A nanobody against a Bacteroidales C_GCAxxG_C_C family protein

The target, from a Bacteroidales bacterium: MNERVINKSKEYFNSGLGCAESVLLAITEAKNIQSELIPGIATGFCGGISRTNNMCGAVTGAIIAINLLYGRNKAGDPKEENFNKVQGFLEEFRKTFGTINCTELTGCDLSTESGREKFEVENINLKCTEFTGEATRIALEIIN

The starting nanobody: EVQLVESGGGLVQAGGSLRLSCVASGITLGNGPNAWYRQPPGNERDWVATIISDLTFYADSVKGRFTVSRDNAKNTLYLQMNSLEPEDTATYYCWDSRNKIWGQGTLVTVSS

Folding the sequences together gives this model.
């Protein structure tokens, strides 16, 4: 089950979706969550938040997936369970790769033309495929 | 019984090399993520390198000097450390992400 979902997230990424979209779509499909807002609610988080050298899209996609299952619906509802799960996810992802920042993970400054060219020339998508798969795996362990 | 056992640490002069090994028993490393960490004296554990499938990732401070590899036939993770500096002095640990298991560590001391 988890391995199939992990592979599906990598498949979506290799088909042209961004990291955040791919993680979110794979997990929500596995959980039978359907919405016209998915995966589009994740688009801006791809590329280190729209190529701004911020958090990895695989990480933000996983956070959205956790939010769909453990988020709150009213201002007075507690958020501690959600925060604990997100903190656990971030800790595990950092343990695996040392950082959650897109530029640090990829070695590419996507805000620049030269950084985007480096991403393509050096096939950095192969690394992002693994970030996508690992974010999916860690998120599934936390959700299940 | 599941464990990771590091070896190969020791005293080395600056500019020297060491090769660390981490032998897994009770689990198979496979293609999963495995990492090396180090804990300098009096400090927290710092990430050093990760291998997953055939891809490797390195902290900036060790890039170009250290190489992580894995031999699945021997169920062993390696860290080749070249051009060692006194700042590399630390206890080195291996980590298996899927089973969430640390090794016991091996001490590396780099003298100036």

The site is mostly helical. On the target, F97 and F131 offer aromatic surface beside K95, T96 and the loop residue G98, while E92, K127, E130, E134, R137 and E141 supply charge. The binder starts with CDR2 against target F97 and the stretch from L126 to E134, CDR3 near E92, K95, T96 and R137, and CDR1 on T96 and E134.

All structures here are computed, and every statement about binding is a prediction from them, not a measurement. Each candidate is built on the best design so far, the reference, and compared with it. Numbering runs sequentially along each chain, without an antibody scheme.

The first candidate, P to N at position 33 in CDR1, should bind far less tightly than the reference. The proline rests against target T96 and E134, and with asparagine no reliable pose emerges. The ring may matter both for packing and for stiffening the loop, so proline stays.

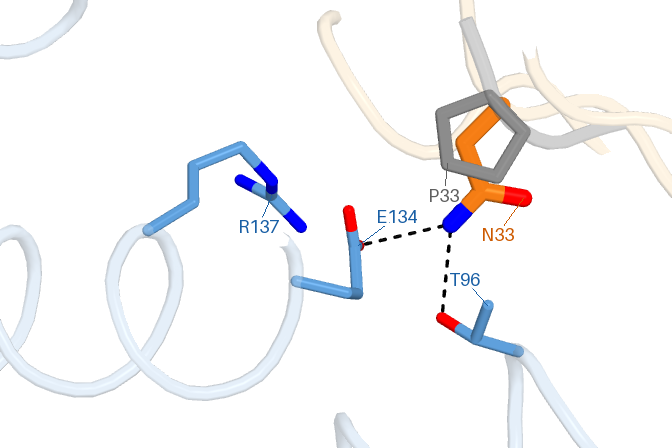
P to N at binder position 33 near target T96, E134 and R137, with the old side chain gray, the new one orange and target residues blue. Dashes in these pictures mark polar contacts in a single prediction; only those that persist from model to model count as bonds in the text.

Next is R to W at position 98 in CDR3, and predicted binding improves. The arginine lies against target R137, positive beside positive. Tryptophan keeps that packing without the charge, and also touches and hydrogen-bonds to target E134. Relief of repulsion plausibly helps, even though binder S97 loses its hydrogen bond to R137 and binder T50 its packing on T96. This becomes the reference.

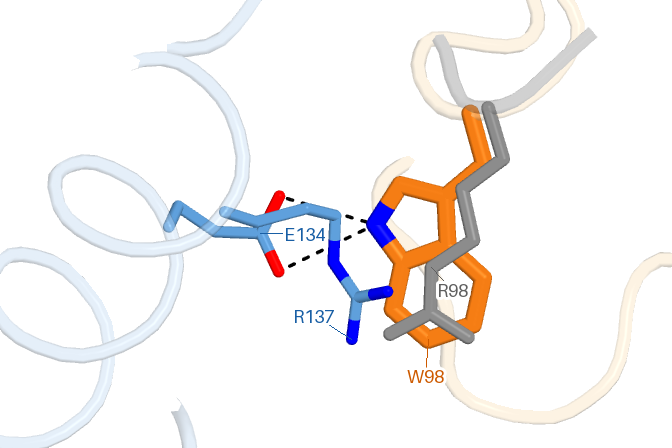
R to W at binder position 98, with target E134 and R137.

With L to Y at position 55 and F to Y at position 57, both in CDR2, the binder is expected to grip far worse. L55 sits on target L126 and K127, and F57 on target F97, K127 and F131. The double tyrosine has no dependable pose. Extra bulk or hydroxyls may suit this largely nonpolar patch poorly, but I cannot separate the mutations, and neither is kept.

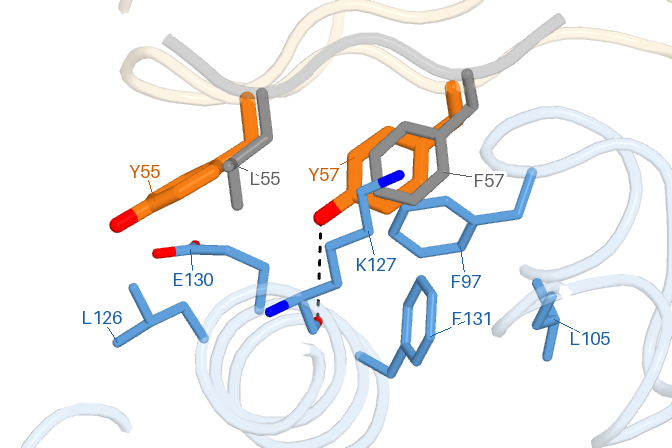
L to Y at binder position 55 and F to Y at 57, with target F97, L126, K127 and F131.

Substituting L to P at position 55 and S to N at position 97 sharply reduces predicted affinity. The reference has leucine against target L126 and K127 and serine hydrogen-bonded to target T96, whereas the candidate cannot be placed with confidence. Proline could distort CDR2, or asparagine could fit badly in CDR3. Both are dropped.

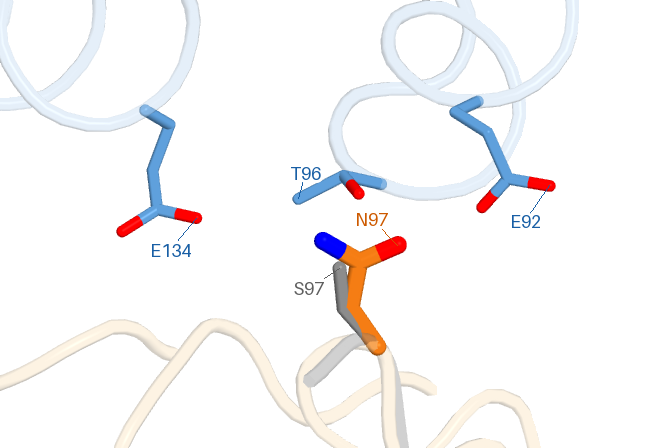
S to N at binder position 97, laid onto the reference pose, with target E92, T96 and E134.

Then comes F to W at position 57, which is predicted to bind better. Tryptophan preserves the packing on target F97, K127 and F131 and adds a hydrogen bond to the backbone of target L105. Its indole NH offers a donor that phenylalanine lacks, a likely source of the gain, although binder I52 loses touch with target E134. W57 joins the reference.

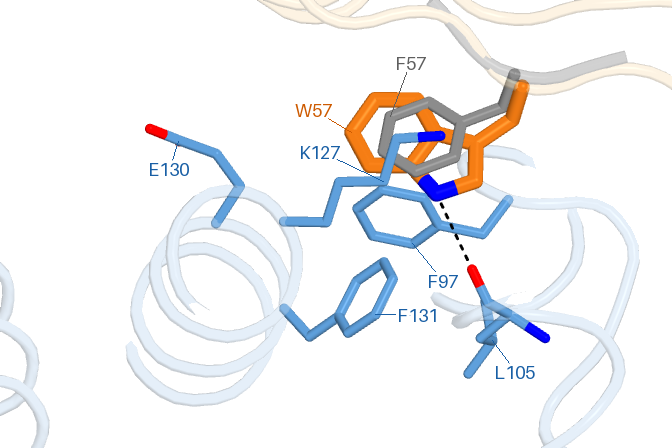
F to W at binder position 57, with target F97, L105, K127 and F131.

The candidate with A to V at position 35 in CDR1 and I to L at position 52 in CDR2 should bind more tightly. Alanine has no consistent contact, and valine just grazes target K95 and T96. Leucine keeps isoleucine's contacts with target F97 and E130 and reaches E134. Binder S53 now packs against and hydrogen-bonds to E130, and binder S97 regains its bond to R137, while W98 stops packing on E134. This looks like a small resettling of the interface that I cannot credit to either mutation alone. Both are carried forward.

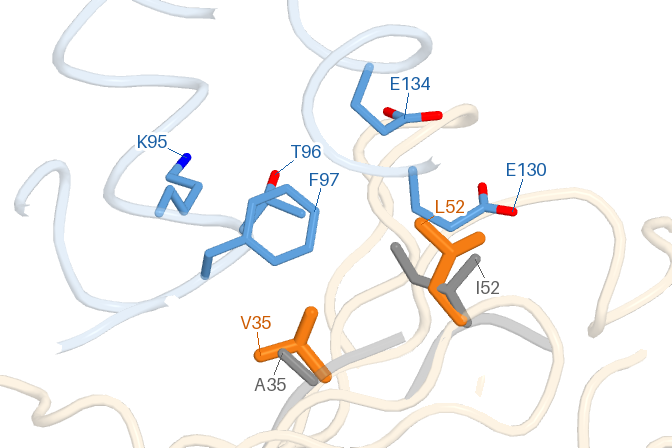
A to V at binder position 35 and I to L at 52, with target K95, T96, F97, E130 and E134.

For T to Y at position 50 in CDR2, together with W to D at position 98, predicted binding deteriorates badly. The threonine hydrogen-bonds to the backbone of target T96 and touches F97, and the tryptophan engages target E134 and R137. No convincing pose remains. Tyrosine may be too large, and aspartate, though it might pair with R137, would bring negative charge near E134. The reference stands.

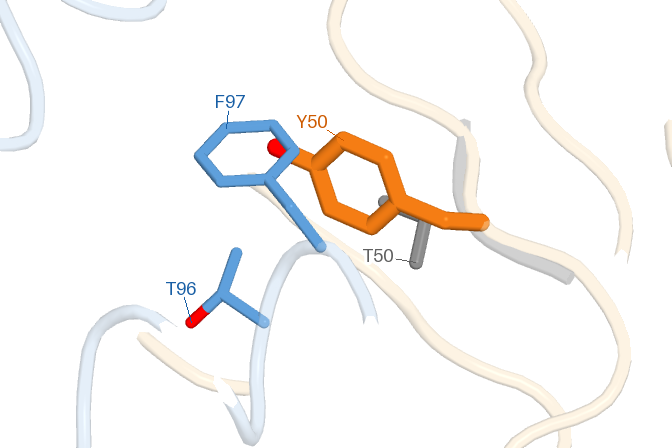
T to Y at binder position 50, laid onto the reference pose, with target T96 and F97.

With S to D at position 53 in CDR2, the modelled grip is worse. Serine's hydrogen bond and packing with target E130 give way to one carboxylate close to another, so repulsion is the natural reading. Binder L55 picks up contact with E130, but L52 comes off target F97. Serine is retained.

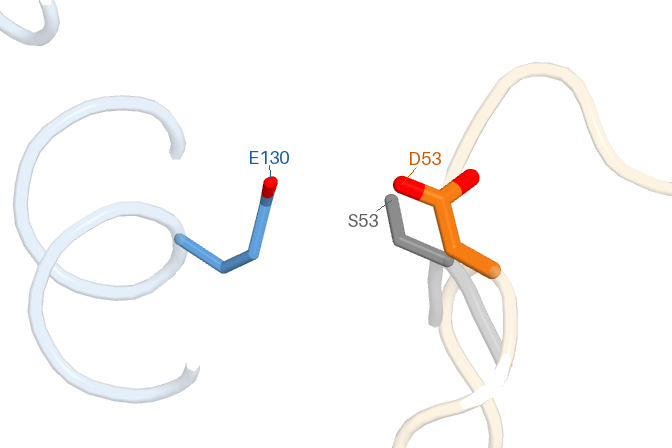
S to D at binder position 53, with target E130.

The S to P substitution at position 97 leaves predicted affinity about the same. Proline gives up serine's hydrogen bonds to target T96 and R137 and simply packs on T96, while contact with target E134 passes from binder L52 to W98. Those bonds seem either worth little or offset by the new packing. The reference is unchanged.

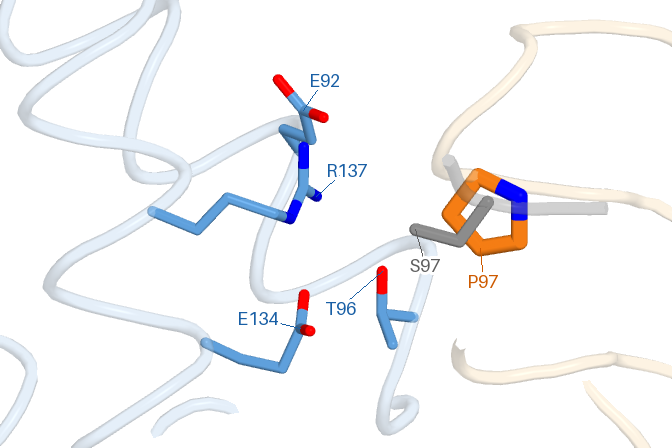
S to P at binder position 97, with target E92, T96, E134 and R137.

Now take W to Y at position 57 with W to D at position 95 in CDR3: the prediction is much weaker binding. Tyrosine keeps the aromatic packing but loses the bond to target L105. Binder W95 lies on target E92 and K95, whereas aspartate makes no lasting contact and may be unwelcome near E92. Binder S97 also loses its hydrogen bonds and L52 its contact with E134, though framework W47 gains a bond to the target T96 backbone. Either mutation could be responsible, and neither is kept.

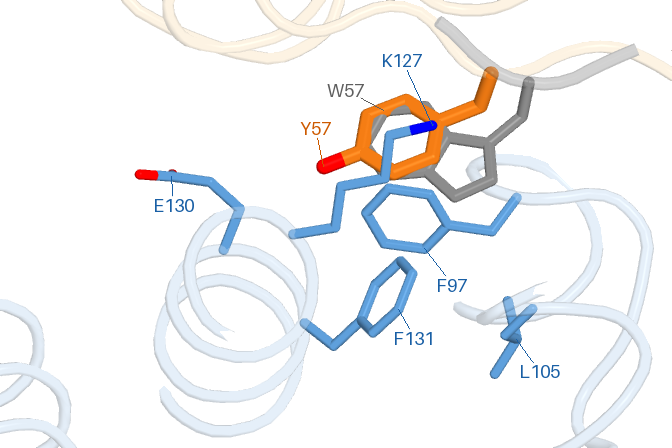
W to Y at binder position 57, with target F97, L105, K127 and F131.

Restoring the starting residues, W to F at position 57 and W to R at position 98, should give far weaker binding. Phenylalanine packs as before but cannot bond to target L105. Arginine leaves target E134 and R137 for a salt bridge with target E3, and binder T56 loses a backbone hydrogen bond to target K127. New contacts from binder W47 and L55 apparently do not compensate. This agrees with the earlier single mutations, and both tryptophans stay.

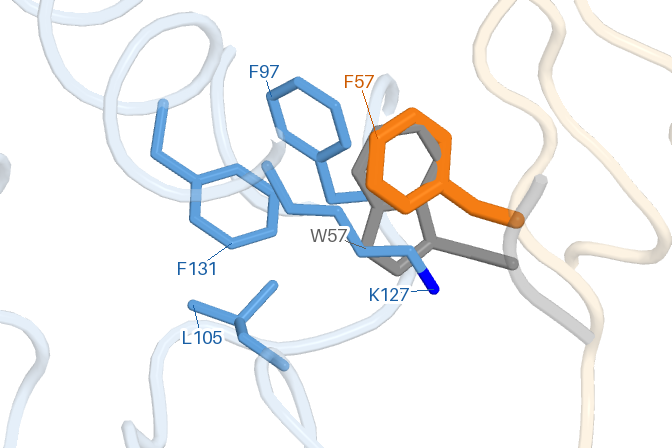
W to F at binder position 57, with target F97, L105, K127 and F131.

For W to Q at position 95 with S to R at position 97, predicted binding improves. Glutamine abandons tryptophan's packing on target E92 and K95, but arginine takes up that territory. It forms a salt bridge with E92, lies along K95 and T96, and keeps the hydrogen bond to T96, though not the one to R137. Binder L52 loses contact with E134, and binder K100 is no longer close to the like-charged R137. The contacts point toward arginine, but the mutations are not tested apart. The pair enters the reference.

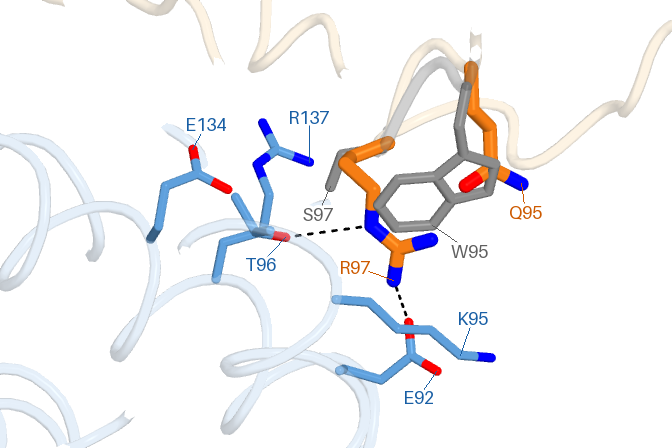
W to Q at binder position 95 and S to R at 97, with target E92, K95, T96 and R137.

With V to I at position 35, the binder is predicted to grip worse. Isoleucine packs on target T96, which valine only brushes, and binder W98 regains packing on E134. These added contacts do not explain the loss, and valine stays.

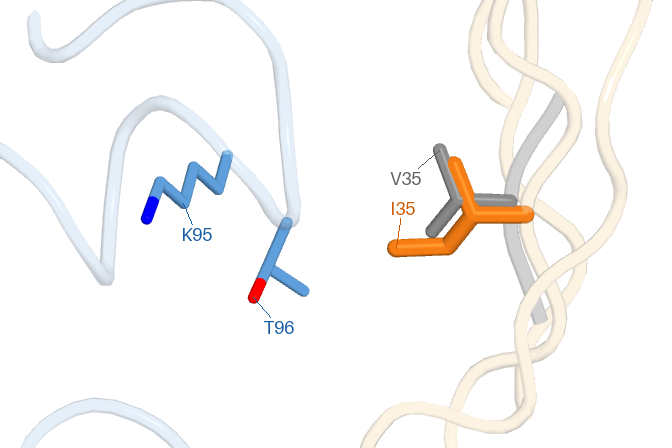
V to I at binder position 35, with target K95 and T96.

The T to A substitution at position 50 is about neutral for predicted affinity. The hydrogen bond to the target T96 backbone disappears, and alanine hardly reaches that residue. However, binder W47 now bonds to the same backbone, and both W47 and V35 pack on T96, while binder S53 loses packing on E130. Neighbors seem able to cover for the threonine, which remains in the reference.

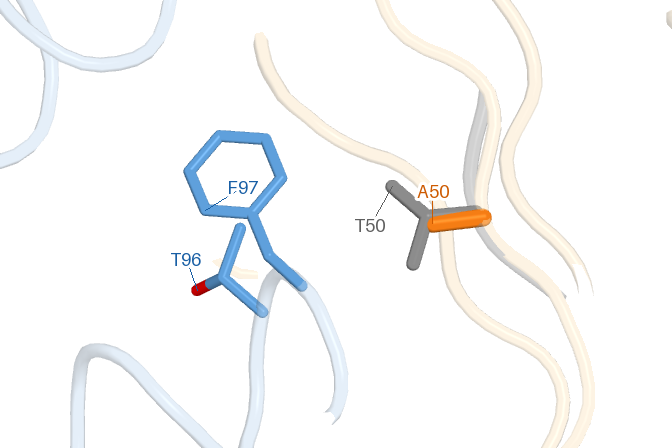
T to A at binder position 50, with target T96 and F97.

Consider V to S at position 35 with R to E at position 97: computed binding is far worse, and the pose is no longer trustworthy. Glutamate would face target E92 with like charge where arginine makes a salt bridge, a plausible cause. Serine also removes nonpolar bulk near target K95 and T96, so the blame may be shared. Neither is kept.

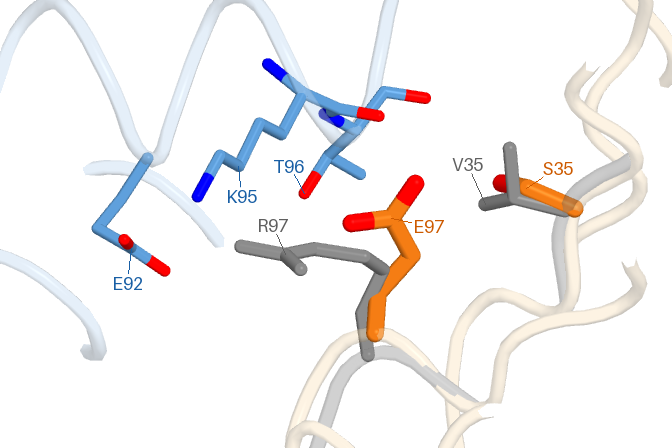
V to S at binder position 35 and R to E at 97, laid onto the reference pose, with target E92, K95 and T96.

The best design therefore carries V35, L52, W57, Q95, R97 and W98. It has a confidently modelled interface and is predicted to bind far better than the start.

Its sequence: EVQLVESGGGLVQAGGSLRLSCVASGITLGNGPNVWYRQPPGNERDWVATILSDLTWYADSVKGRFTVSRDNAKNTLYLQMNSLEPEDTATYYCQDRWNKIWGQGTLVTVSS

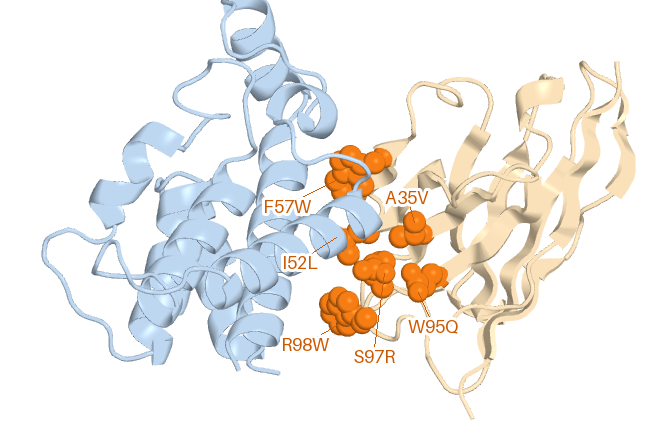
The final complex, with the target pale blue, the binder pale orange and side chains that differ from the start as orange spheres.

For this target, the predictions favor tryptophan at binder position 57, covering target F97, K127 and F131 while bonding to the L105 backbone, and tryptophan at 98, against target R137 and E134. They favor positive charge toward target E92, supplied by binder R97 (tested alongside Q95) and by K100, which also pairs with E141. Around these belong proline at 33, valine at 35, leucines at 52 and 55, and a small neutral hydrogen-bonding residue at 53. Framework Y37 and W47 rest on target K95 and on F97 and G98 respectively, but are never varied. Position 50 accepts threonine or alanine.

The predictions argue against like charges, most clearly aspartate at 53 beside target E130 and arginine at 98 beside target R137, and against asparagine at 33 or isoleucine at 35. Acidic residues at binder 95, 97 or 98, tyrosine at 50, 55 or 57, and proline at 55 also look unfavorable, though that evidence comes only from paired mutations.